# Substitutions in a minibinder against Non-homologous end-joining factor 1

The target is Non-homologous end-joining factor 1 from Astacidea, possibly a single domain of it.

Target sequence: MASLKIWRAIEESPWGALPSMGPQWMIKSCTNNQGYLAMVTDGCGLWGEKRNAKYILEQAEVWSPCLESGSKEISDLALAELTKPSVKAVWTDNRESVTLSISSELHGFSYRWEFELKRLSDELFNHHWVTPMLVQVQQLASRVNQLTTEVEHKRRQLDELLPDNKSPASKAPKPPRIKTT

Starting binder: MKFDSLDEIRAFLRNTLGLSEADADTAIELFKELASDDGDQNADPLAIAKDQDEMAEFFEDFARRR

Co-folded model of the target and the binder:
Amino acid sequence: MASLKIWRAIEESPWGALPSMGPQWMIKSCTNNQGYLAMVTDGCGLWGEKRNAKYILEQAEVWSPCLESGSKEISDLALAELTKPSVKAVWTDNRESVTLSISSELHGFSYRWEFELKRLSDELFNHHWVTPMLVQVQQLASRVNQLTTEVEHKRRQLDELLPDNKSPASKAPKPPRIKTT
Amino acid sequence: MKFDSLDEIRAFLRNTLGLSEADADTAIELFKELASDDGDQNADPLAIAKDQDEMAEFFEDFARRR
């Protein structure tokens, strides 16, 4: 029930930059009252982590015992830190898993979080990355063609309204120039 | 909709939804991947489905995308 809901919700989330892992890396995430889902990609694979509220609260007592927040608030704080360049990434299991470690400060109190992202199936990679990107490319190309046609049409309309932009065949015969001196 | 076994799930995928055997296997494995929590080692779709209507709806959506 709730676990499948978050997978549908993340489809609506935009991809953003993940500076700590390099310029080709992107991240998206989603939180609700039942937990979080985060996923990262380098364009060749997909790695993700899904955790429920029980895990989040239990791990918050281990990593950040000074936090007295609900699971969604803890998740939002931890996920917001992933966009910072100070995040440490450690790969394990021949790129099957990456641990993203944060160490930060909230209201004067330090806190920590570790995301353990595991390689997701090719089916999920295709569904969340490849197919949406191909659809978006097709839509953007169509939009560019539309806008290019509109600009050309407006340029021709403007040319018809401006003197000197009309073709020579449409101009009245030139009057002779007359000097008054 | 209620399934009592994995065989009934496969039959639904194959006979009702018209999926190939390979696509039915893919659908089952994908459902297990999506529905499992990372700390949960149980991979049985009947055990991890909290709502069998939700599971059936997932399979119907999967078949539409194929």
């Amino acid at each position: 029930m709730a676990s499948l809901k978050i997978w549908r919700a993340i489809e609506e989330s935009p991809w953003g930059a993940l500076p700590s892992m390099g310029p080709q890396w992107m991240i998206k995430s989603c939180t609700n009252n039942q937990g979080y889902l985060a996923m990262v990609t380098d364009g060749c694979g997909l790695w993700g982590e899904k955790r429920n509220a029980k895990y989040i609260l239990e791990q918050a007592e281990v990593w950040s015992p000074c936090l007295e927040s609900g699971s969604k608030e803890i998740s939002d704080l931890a996920l917001a830190e992933l966009t910072k360049p100070s995040v440490k990434a450690v790969w394990t299991d021949n790129r099957e898993s990456v641990t993203l470690s944060i160490s930060s400060e909230l209201h004067g109190f330090s806190y920590r979080w570790e995301f353990e992202l595991k390689r997701l199936s090719d089916e999920l990679f295709n569904h969340h990355w490849v197919t949406p990107m191909l659809v978006q490319v097709q839509q953007l190309a169509s939009r560019v063609n539309q806008l290019t046609t509109e600009v050309e049409h407006k340029r021709r309309q403007l040319d018809e309204l401006l003197p000197d932009n009309k073709s020579p065949a449409s101009k009245a015969p030139k009057p002779p120039r007359i000097k008054t001196t | 909709m209620k399934f009592d076994s994995l065989d009934e799930i496969r039959a639904f995928l194959r006979n009702t939804l018209g999926l190939s055997e390979a696509d039915a296997d893919t659908a089952i494995e994908l459902f297990k991947e999506l529905a499992s929590d990372d700390g949960d080692q149980n991979a049985d779709p009947l055990a991890i489905a909290k709502d069998q209507d939700e599971m059936a709806e997932f399979f119907e959506d999967f078949a539409r995308r194929r």

All structures and binding outcomes here are computed predictions, not measurements.

## Design 1: E33R

Q: The binder's E33, in helix 2, hydrogen-bonds to the target's S121, including its backbone, and rests against S121 and L124. Is E33R good or bad for binding?

A: Very bad, the prediction says. The model cannot place the variant reliably. Arginine reverses the charge and cannot accept hydrogen bonds as glutamate does, which probably suits this spot poorly.

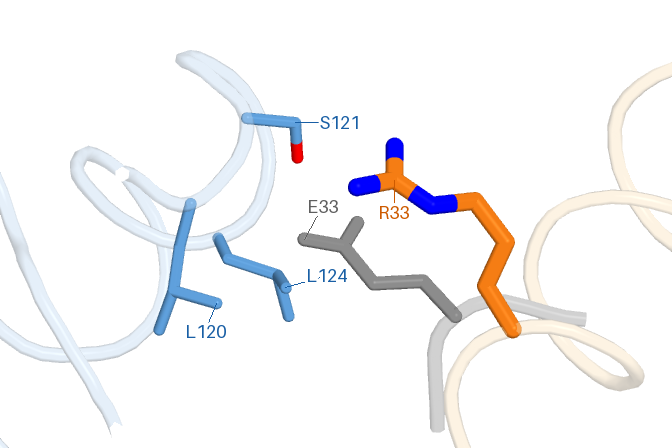
E33R beside the target's L120, S121 and L124, with the old side chain gray, the new one orange and target residues blue. Throughout, dashed lines are the polar contacts of just the one model drawn; the text follows the consensus of the predictions, so the two can differ.

## Design 2: F62R

Q: The binder's F62, in helix 3, only grazes the target's E123. Suppose we are deciding whether to order F62R. Does it bind better or worse than the running best?

A: Much worse, as modelled, with no dependable binding arrangement. Arginine near a glutamate sounds attractive, and so slight an original contact does not explain the loss. The phenylalanine may support the binder's own fold.

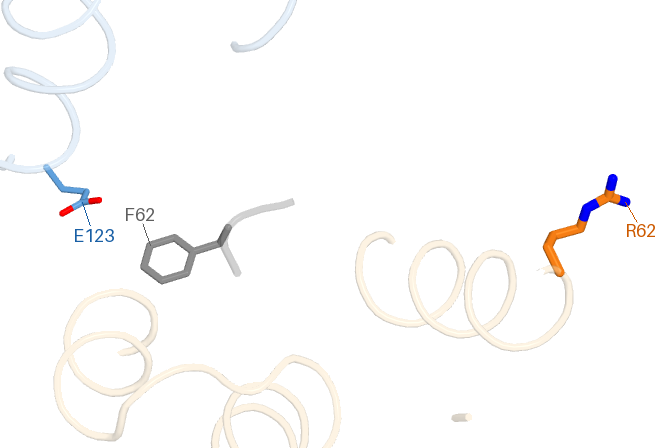
F62R near the target's E123, with the variant laid onto the earlier design's pose.

## Design 3: L34F/K50N

Q: The binder's L34, in helix 2, lies against the target's W7 and L124, with a backbone hydrogen bond to W7. The binder's loop residue K50 brushes the target's M1. How does L34F/K50N change affinity?

A: It probably lowers it sharply. No trustworthy complex emerges. Position 34 has more contact to lose, but this pair cannot tell us which substitution is responsible.

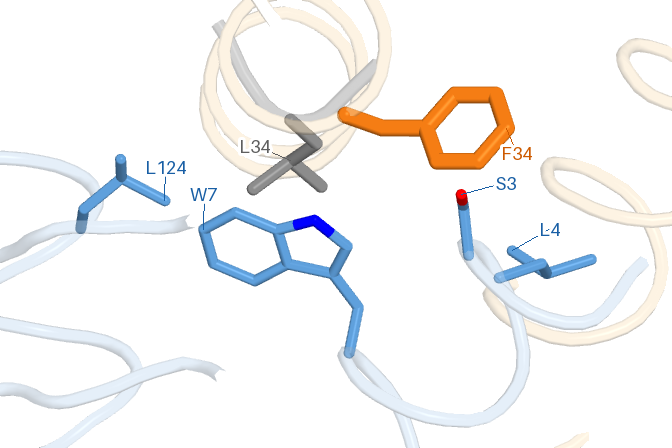
L34F with the target's S3, L4, W7 and L124.

## Design 4: E33D/L34I

Q: The binder's E33 hydrogen-bonds to the target's S121, and both it and L34 touch the target's L124, with L34 also meeting W7. Is E33D/L34I likely to gain or lose affinity?

A: It is predicted to lose affinity, and its placement is uncertain. Aspartate has a shorter reach, and isoleucine branches closer to the backbone. Either could disturb the fit, and both favor a helix less than the residues they replace.

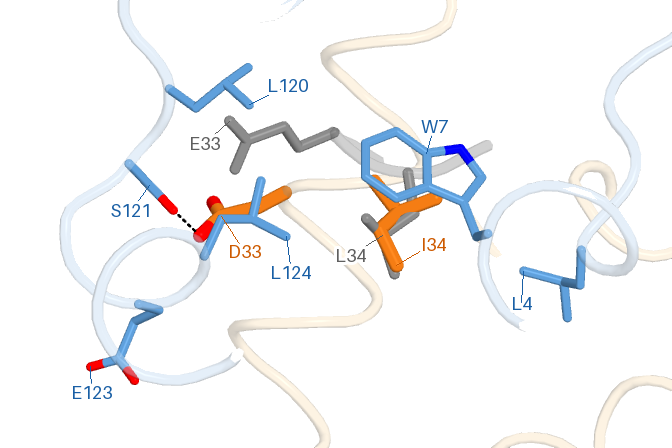
E33D/L34I among the target's L4, W7, L120, S121, E123 and L124.

## Design 5: F31D

Q: The binder's F31, in helix 2, sits against the target's L4. Would the binder bind better or worse after F31D?

A: Far worse, according to the model, which finds no convincing way to dock it. A small charged group is presumably a poor substitute for an aromatic ring against leucine.

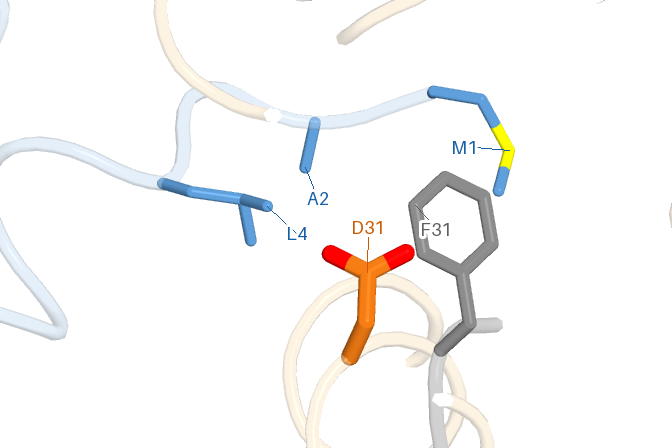
F31D near the target's M1, A2 and L4.

## Design 6: D4S/E29A

Q: Neither the binder's D4, in a loop, nor its E29, in helix 2, keeps a steady contact with the target. Would swapping the running best for D4S/E29A improve our hit?

A: Yes, it is a predicted improvement and becomes the running best. Neither new residue makes a lasting contact, so contacts do not explain the gain. Removing two negative charges or stabilizing helix 2 with alanine might help, but neither substitution can be credited alone.

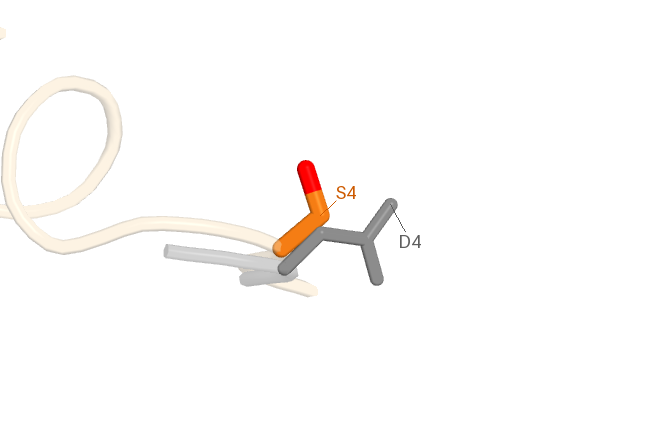
D4S, with no target residue close enough to be drawn.

## Design 7: L34F/K50E

Q: In the running best, the binder's L34 touches the target's L4, W7 and L124 and keeps its backbone hydrogen bond to W7. The binder's K50 skims the target's M1. Is L34F/K50E good or bad for binding?

A: Very bad, by prediction, with no reliable pose. Two different replacements at binder position 50 have now fared poorly alongside L34F, so suspicion falls on the shared phenylalanine.

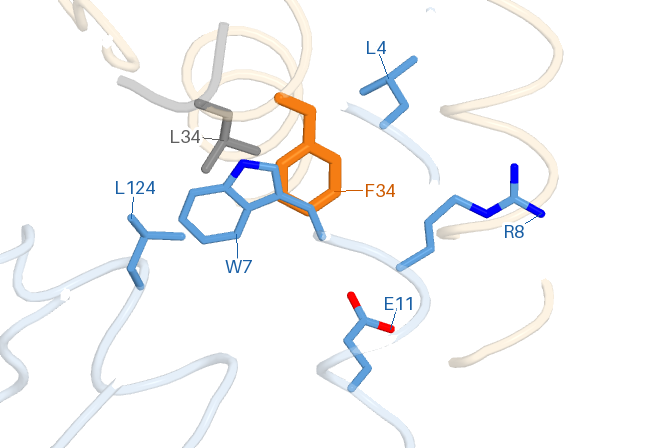
L34F with the target's L4, W7, R8, E11 and L124.

## Design 8: L34F

Q: Now only the binder's L34 changes, at its contact with the target's L4, W7 and L124. If we order L34F, should it bind better or worse than the running best?

A: Much worse, as computed, and again the complex is unresolved. L34F is enough to cause the drop in this background. The larger ring may not fit while the binder sits this way, with these neighbors.

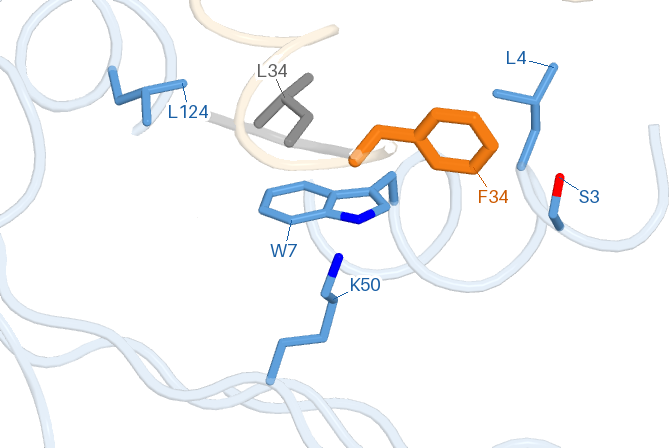
L34F with the target's S3, L4, W7, K50 and L124.

## Design 9: D37I/D51L

Q: Two loop aspartates of the binder are replaced: D37, which now only brushes the target's K50, and D51, which rests on the target's M1. How does D37I/D51L change affinity?

A: It probably lowers it greatly, and the model settles on no clear pose. These modest contacts hardly account for that. Either aspartate may help shape its loop in a way a hydrophobic residue cannot.

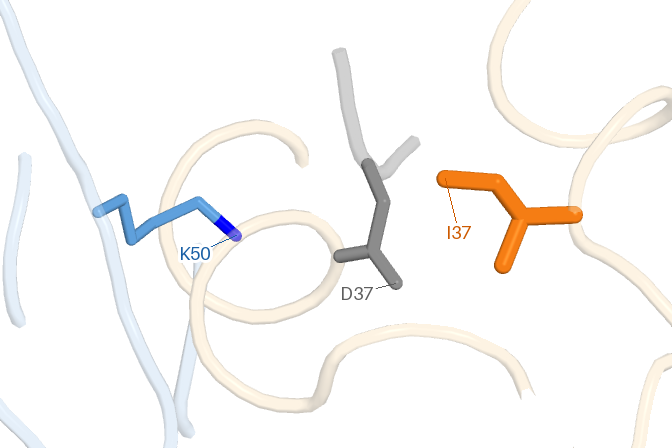
D37I near the target's K50, with the variant laid onto the earlier design's pose.

## Design 10: Q41I

Q: The binder's Q41 lies in a loop and has no lasting contact with the target. Is Q41I likely to gain or lose affinity?

A: It is predicted to gain, and joins D4S/E29A in the running best. I41 settles against the target's L120 and S121, probably providing a hydrophobic foothold, and the pose shifts. The binder's T26 now meets the target's H127, and A29 meets L124, while D25 comes near the like-charged E123. The binder's L30 leaves E123, and E33 loses its hydrogen bonds to S121, so those bonds appear dispensable in the new pose.

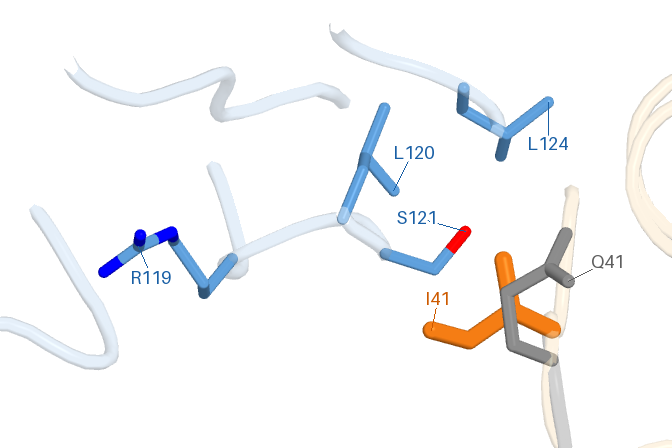
Q41I by the target's R119, L120, S121 and L124, with the old binder laid onto the new pose.

## Design 11: L30I/R65G

Q: The binder's L30, in helix 2, touches the target's L124 and H127. Its R65, in helix 3, lies against the target's R8 despite their like charges. Would it bind better or worse after L30I/R65G?

A: Far worse, the model suggests, with no credible placement. Any relief from charge repulsion seems outweighed. Glycine removes a side chain and may loosen the helix, while isoleucine reshapes a contact, and the two effects cannot be separated.

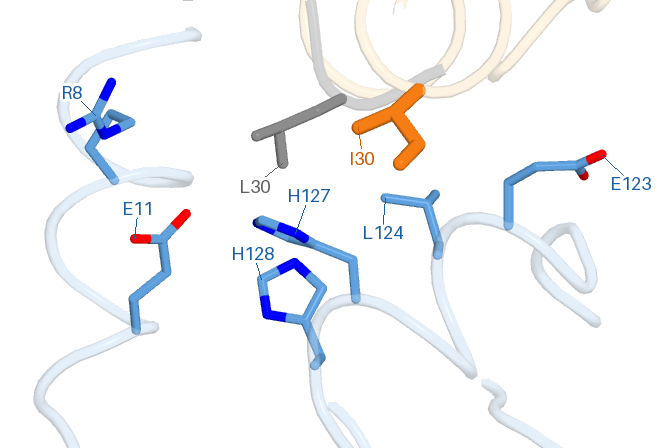
L30I with the target's R8, E11, E123, L124, H127 and H128.

## Design 12: E33F/L34F

Q: The binder's E33 now touches the target's L124 and hydrogen-bonds to H128, while L34 lies against the target's W7 and R8. Both make backbone hydrogen bonds to the target's K50. Would swapping in E33F/L34F improve our hit?

A: Yes, the prediction improves, and both substitutions are carried forward. F33 reaches the target's L37, M39, K50, L120 and L124. F34 touches the target's W7, R8, I10 and L37 and keeps the backbone bond to K50. Together the rings appear to fill a largely hydrophobic patch between the target's helices and strands.

L34F was harmful earlier, so the shifted pose, the neighboring F33 or both may now accommodate it. E33F is never tried alone, and the credit belongs to the pair.

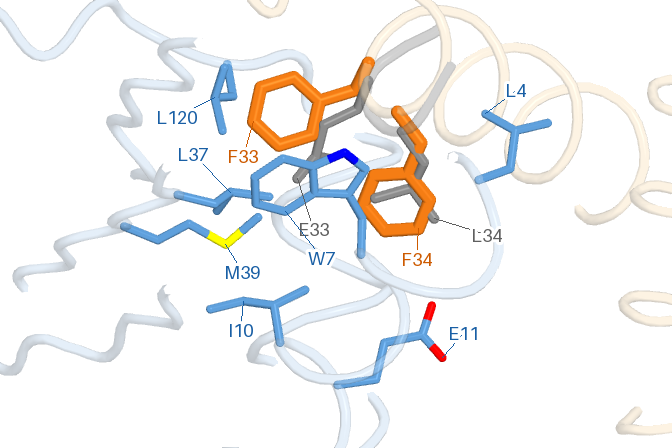
E33F/L34F among the target's L4, W7, I10, E11, L37, M39 and L120.

## Design 13: L30V

Q: The binder's L30 now rests against the target's L124, H127 and H128. Is L30V good or bad for binding?

A: Neither, as modelled, so the running best keeps leucine. V30 holds on to L124 and H127 but not H128. The binder's A29 replaces D25 against the target's E123, and F62 reaches H127. Valine apparently preserves enough of the hydrophobic contact.

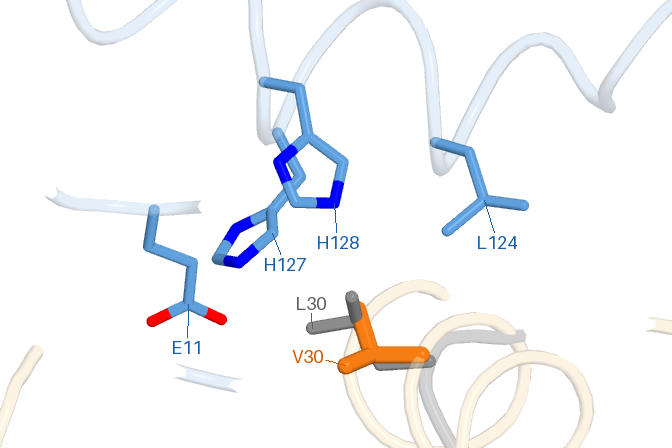
L30V with the target's E11, L124, H127 and H128.

## Design 14: L30A/E54Q

Q: The binder's L30 touches the target's L124, H127 and H128, and its E54, in helix 3, touches the target's L4. Should an order of L30A/E54Q bind better or worse than the running best?

A: Much worse, by prediction. A30 touches only the target's W7, and Q54 has no steady partner. The binder's F31 loses the target's L4 and F34 loses I10, although F33 and F34 find other contacts. Alanine may be too small to hold this position, but E54Q could share the blame.

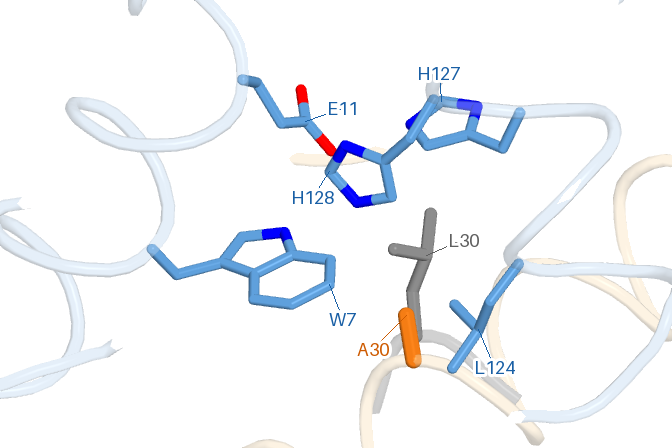
L30A with the target's W7, E11, L124, H127 and H128.

## Design 15: F34M/R65V

Q: The binder's F34 contacts the target's W7, R8, I10 and L37, and its R65 leans on the target's R8. How does F34M/R65V change affinity?

A: It probably lowers it substantially. M34 keeps W7, L37 and the backbone bond to the target's K50, whose residue it also rests against, but loses R8 and I10. V65 only skims W7 and R8. Elsewhere, the binder's L30 trades the target's H127 for W7, and F31 leaves L4. Flexible methionine may fill the patch less well than a ring, though the shortened side chain at 65 could matter too.

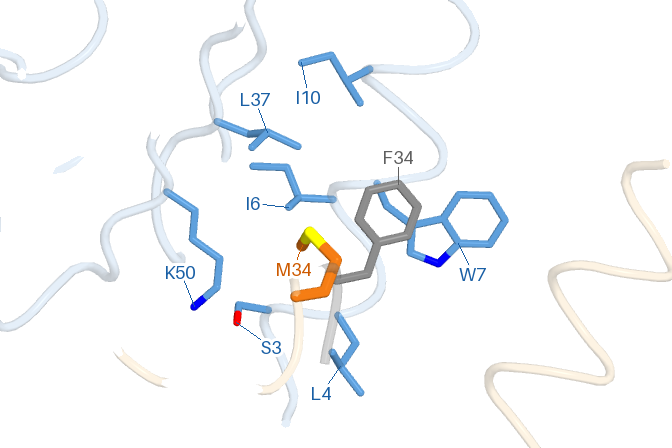
F34M with the target's S3, L4, I6, W7, I10, L37 and K50.

## Design 16: F31Y

Q: The binder's F31 still sits against the target's L4. Is F31Y likely to gain or lose affinity?

A: Likely neither; predicted affinity holds, and F31 stays. Y31 makes the same contact with L4. Set beside F31D, this suggests that the ring matters and an added hydroxyl is tolerated.

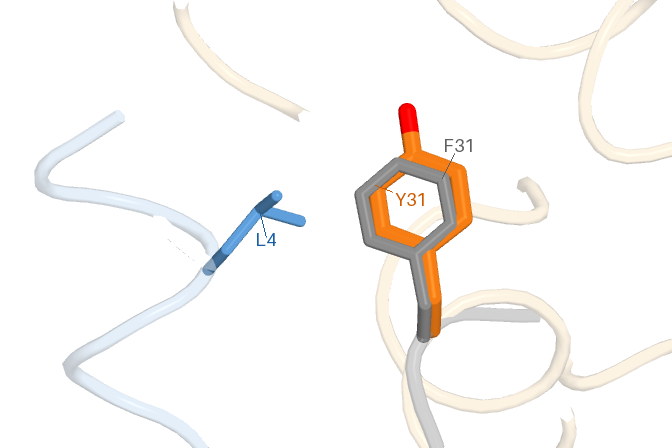
F31Y beside the target's L4.

## Design 17: L30Y/R65K

Q: The binder's L30 lies against the target's L124, H127 and H128, and R65 against the target's R8. Would it bind better or worse after L30Y/R65K?

A: Far worse, apparently, in the model. Y30 keeps those partners, adds the target's W7 and E11, and hydrogen-bonds to E11 and H128. K65 touches W7 and forms a salt bridge with the target's E12. Yet the binder's F33 loses the target's M39 and L124, and F31 loses L4. The new contacts may pull the binder off more valuable hydrophobic ones, with either substitution possibly responsible.

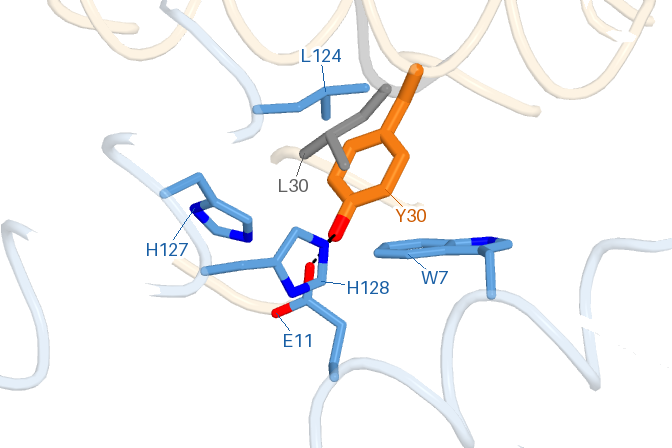
L30Y with the target's W7, E11, L124, H127 and H128.

## Design 18: D37W

Q: The binder's loop residue D37 lightly touches the target's K50, R51 and N52. Would swapping the running best for D37W improve our hit?

A: No, it is a large predicted setback. W37 spreads over those residues and the target's I6, Q34, G35 and Y36, while the binder's I41 loses the target's S121. Bulk may displace the loop, and the negative charge near K50 and R51 is gone. D37I/D51L also fits a preference for aspartate here.

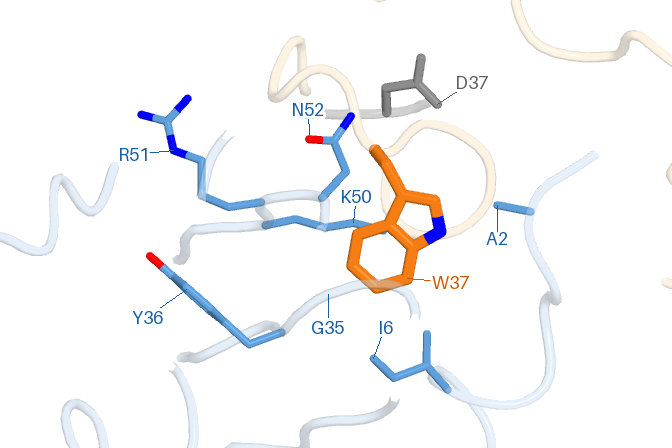
D37W with the target's A2, I6, G35, Y36, K50, R51 and N52.

## The overall best

Design 12 is the overall best, carrying D4S/E29A/E33F/L34F/Q41I. Its predicted binding is far better than the starting binder's, and its interface is modelled with confidence.

Final binder: MKFSSLDEIRAFLRNTLGLSEADADTAIALFKFFASDDGDINADPLAIAKDQDEMAEFFEDFARRR

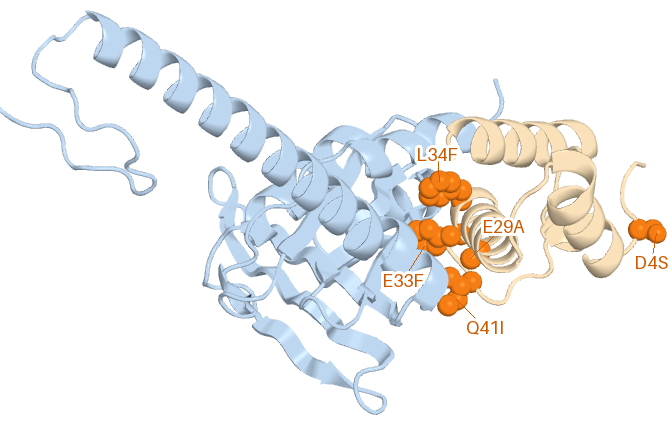
The whole final complex, with the target pale blue, the binder pale orange and the side chains that differ from the start as orange spheres.

## What this target wants

The predictions favor a hydrophobic face on the binder's helix 2. Phenylalanines at 33 and 34 together cover the target's W7, I10, L37, M39, L120 and L124, in a pose that arrives with isoleucine at 41 against the target's L120 and S121. Binder position 30 accepts leucine or valine against the target's L124 and H127, and position 31 accepts phenylalanine or tyrosine against the target's L4.

Polar contacts line the edges: backbone hydrogen bonds from the binder's F34 and S36 to the target's K50, a salt bridge from the binder's D61 to the target's R8, and a hydrogen bond from the binder's R66 to the target's H127. The predictions also favor keeping D4S/E29A and leaving the binder's D37 and F62 in place. R65 is prudent to retain, though its replacements are only tested in pairs.

In the backgrounds tried, the predictions disfavor aspartate at binder position 31, arginine at 33 or 62, tryptophan at 37, and phenylalanine at 34 without the changes at 33 and 41. They also warn against gaining contacts at the edge while loosening the hydrophobic center.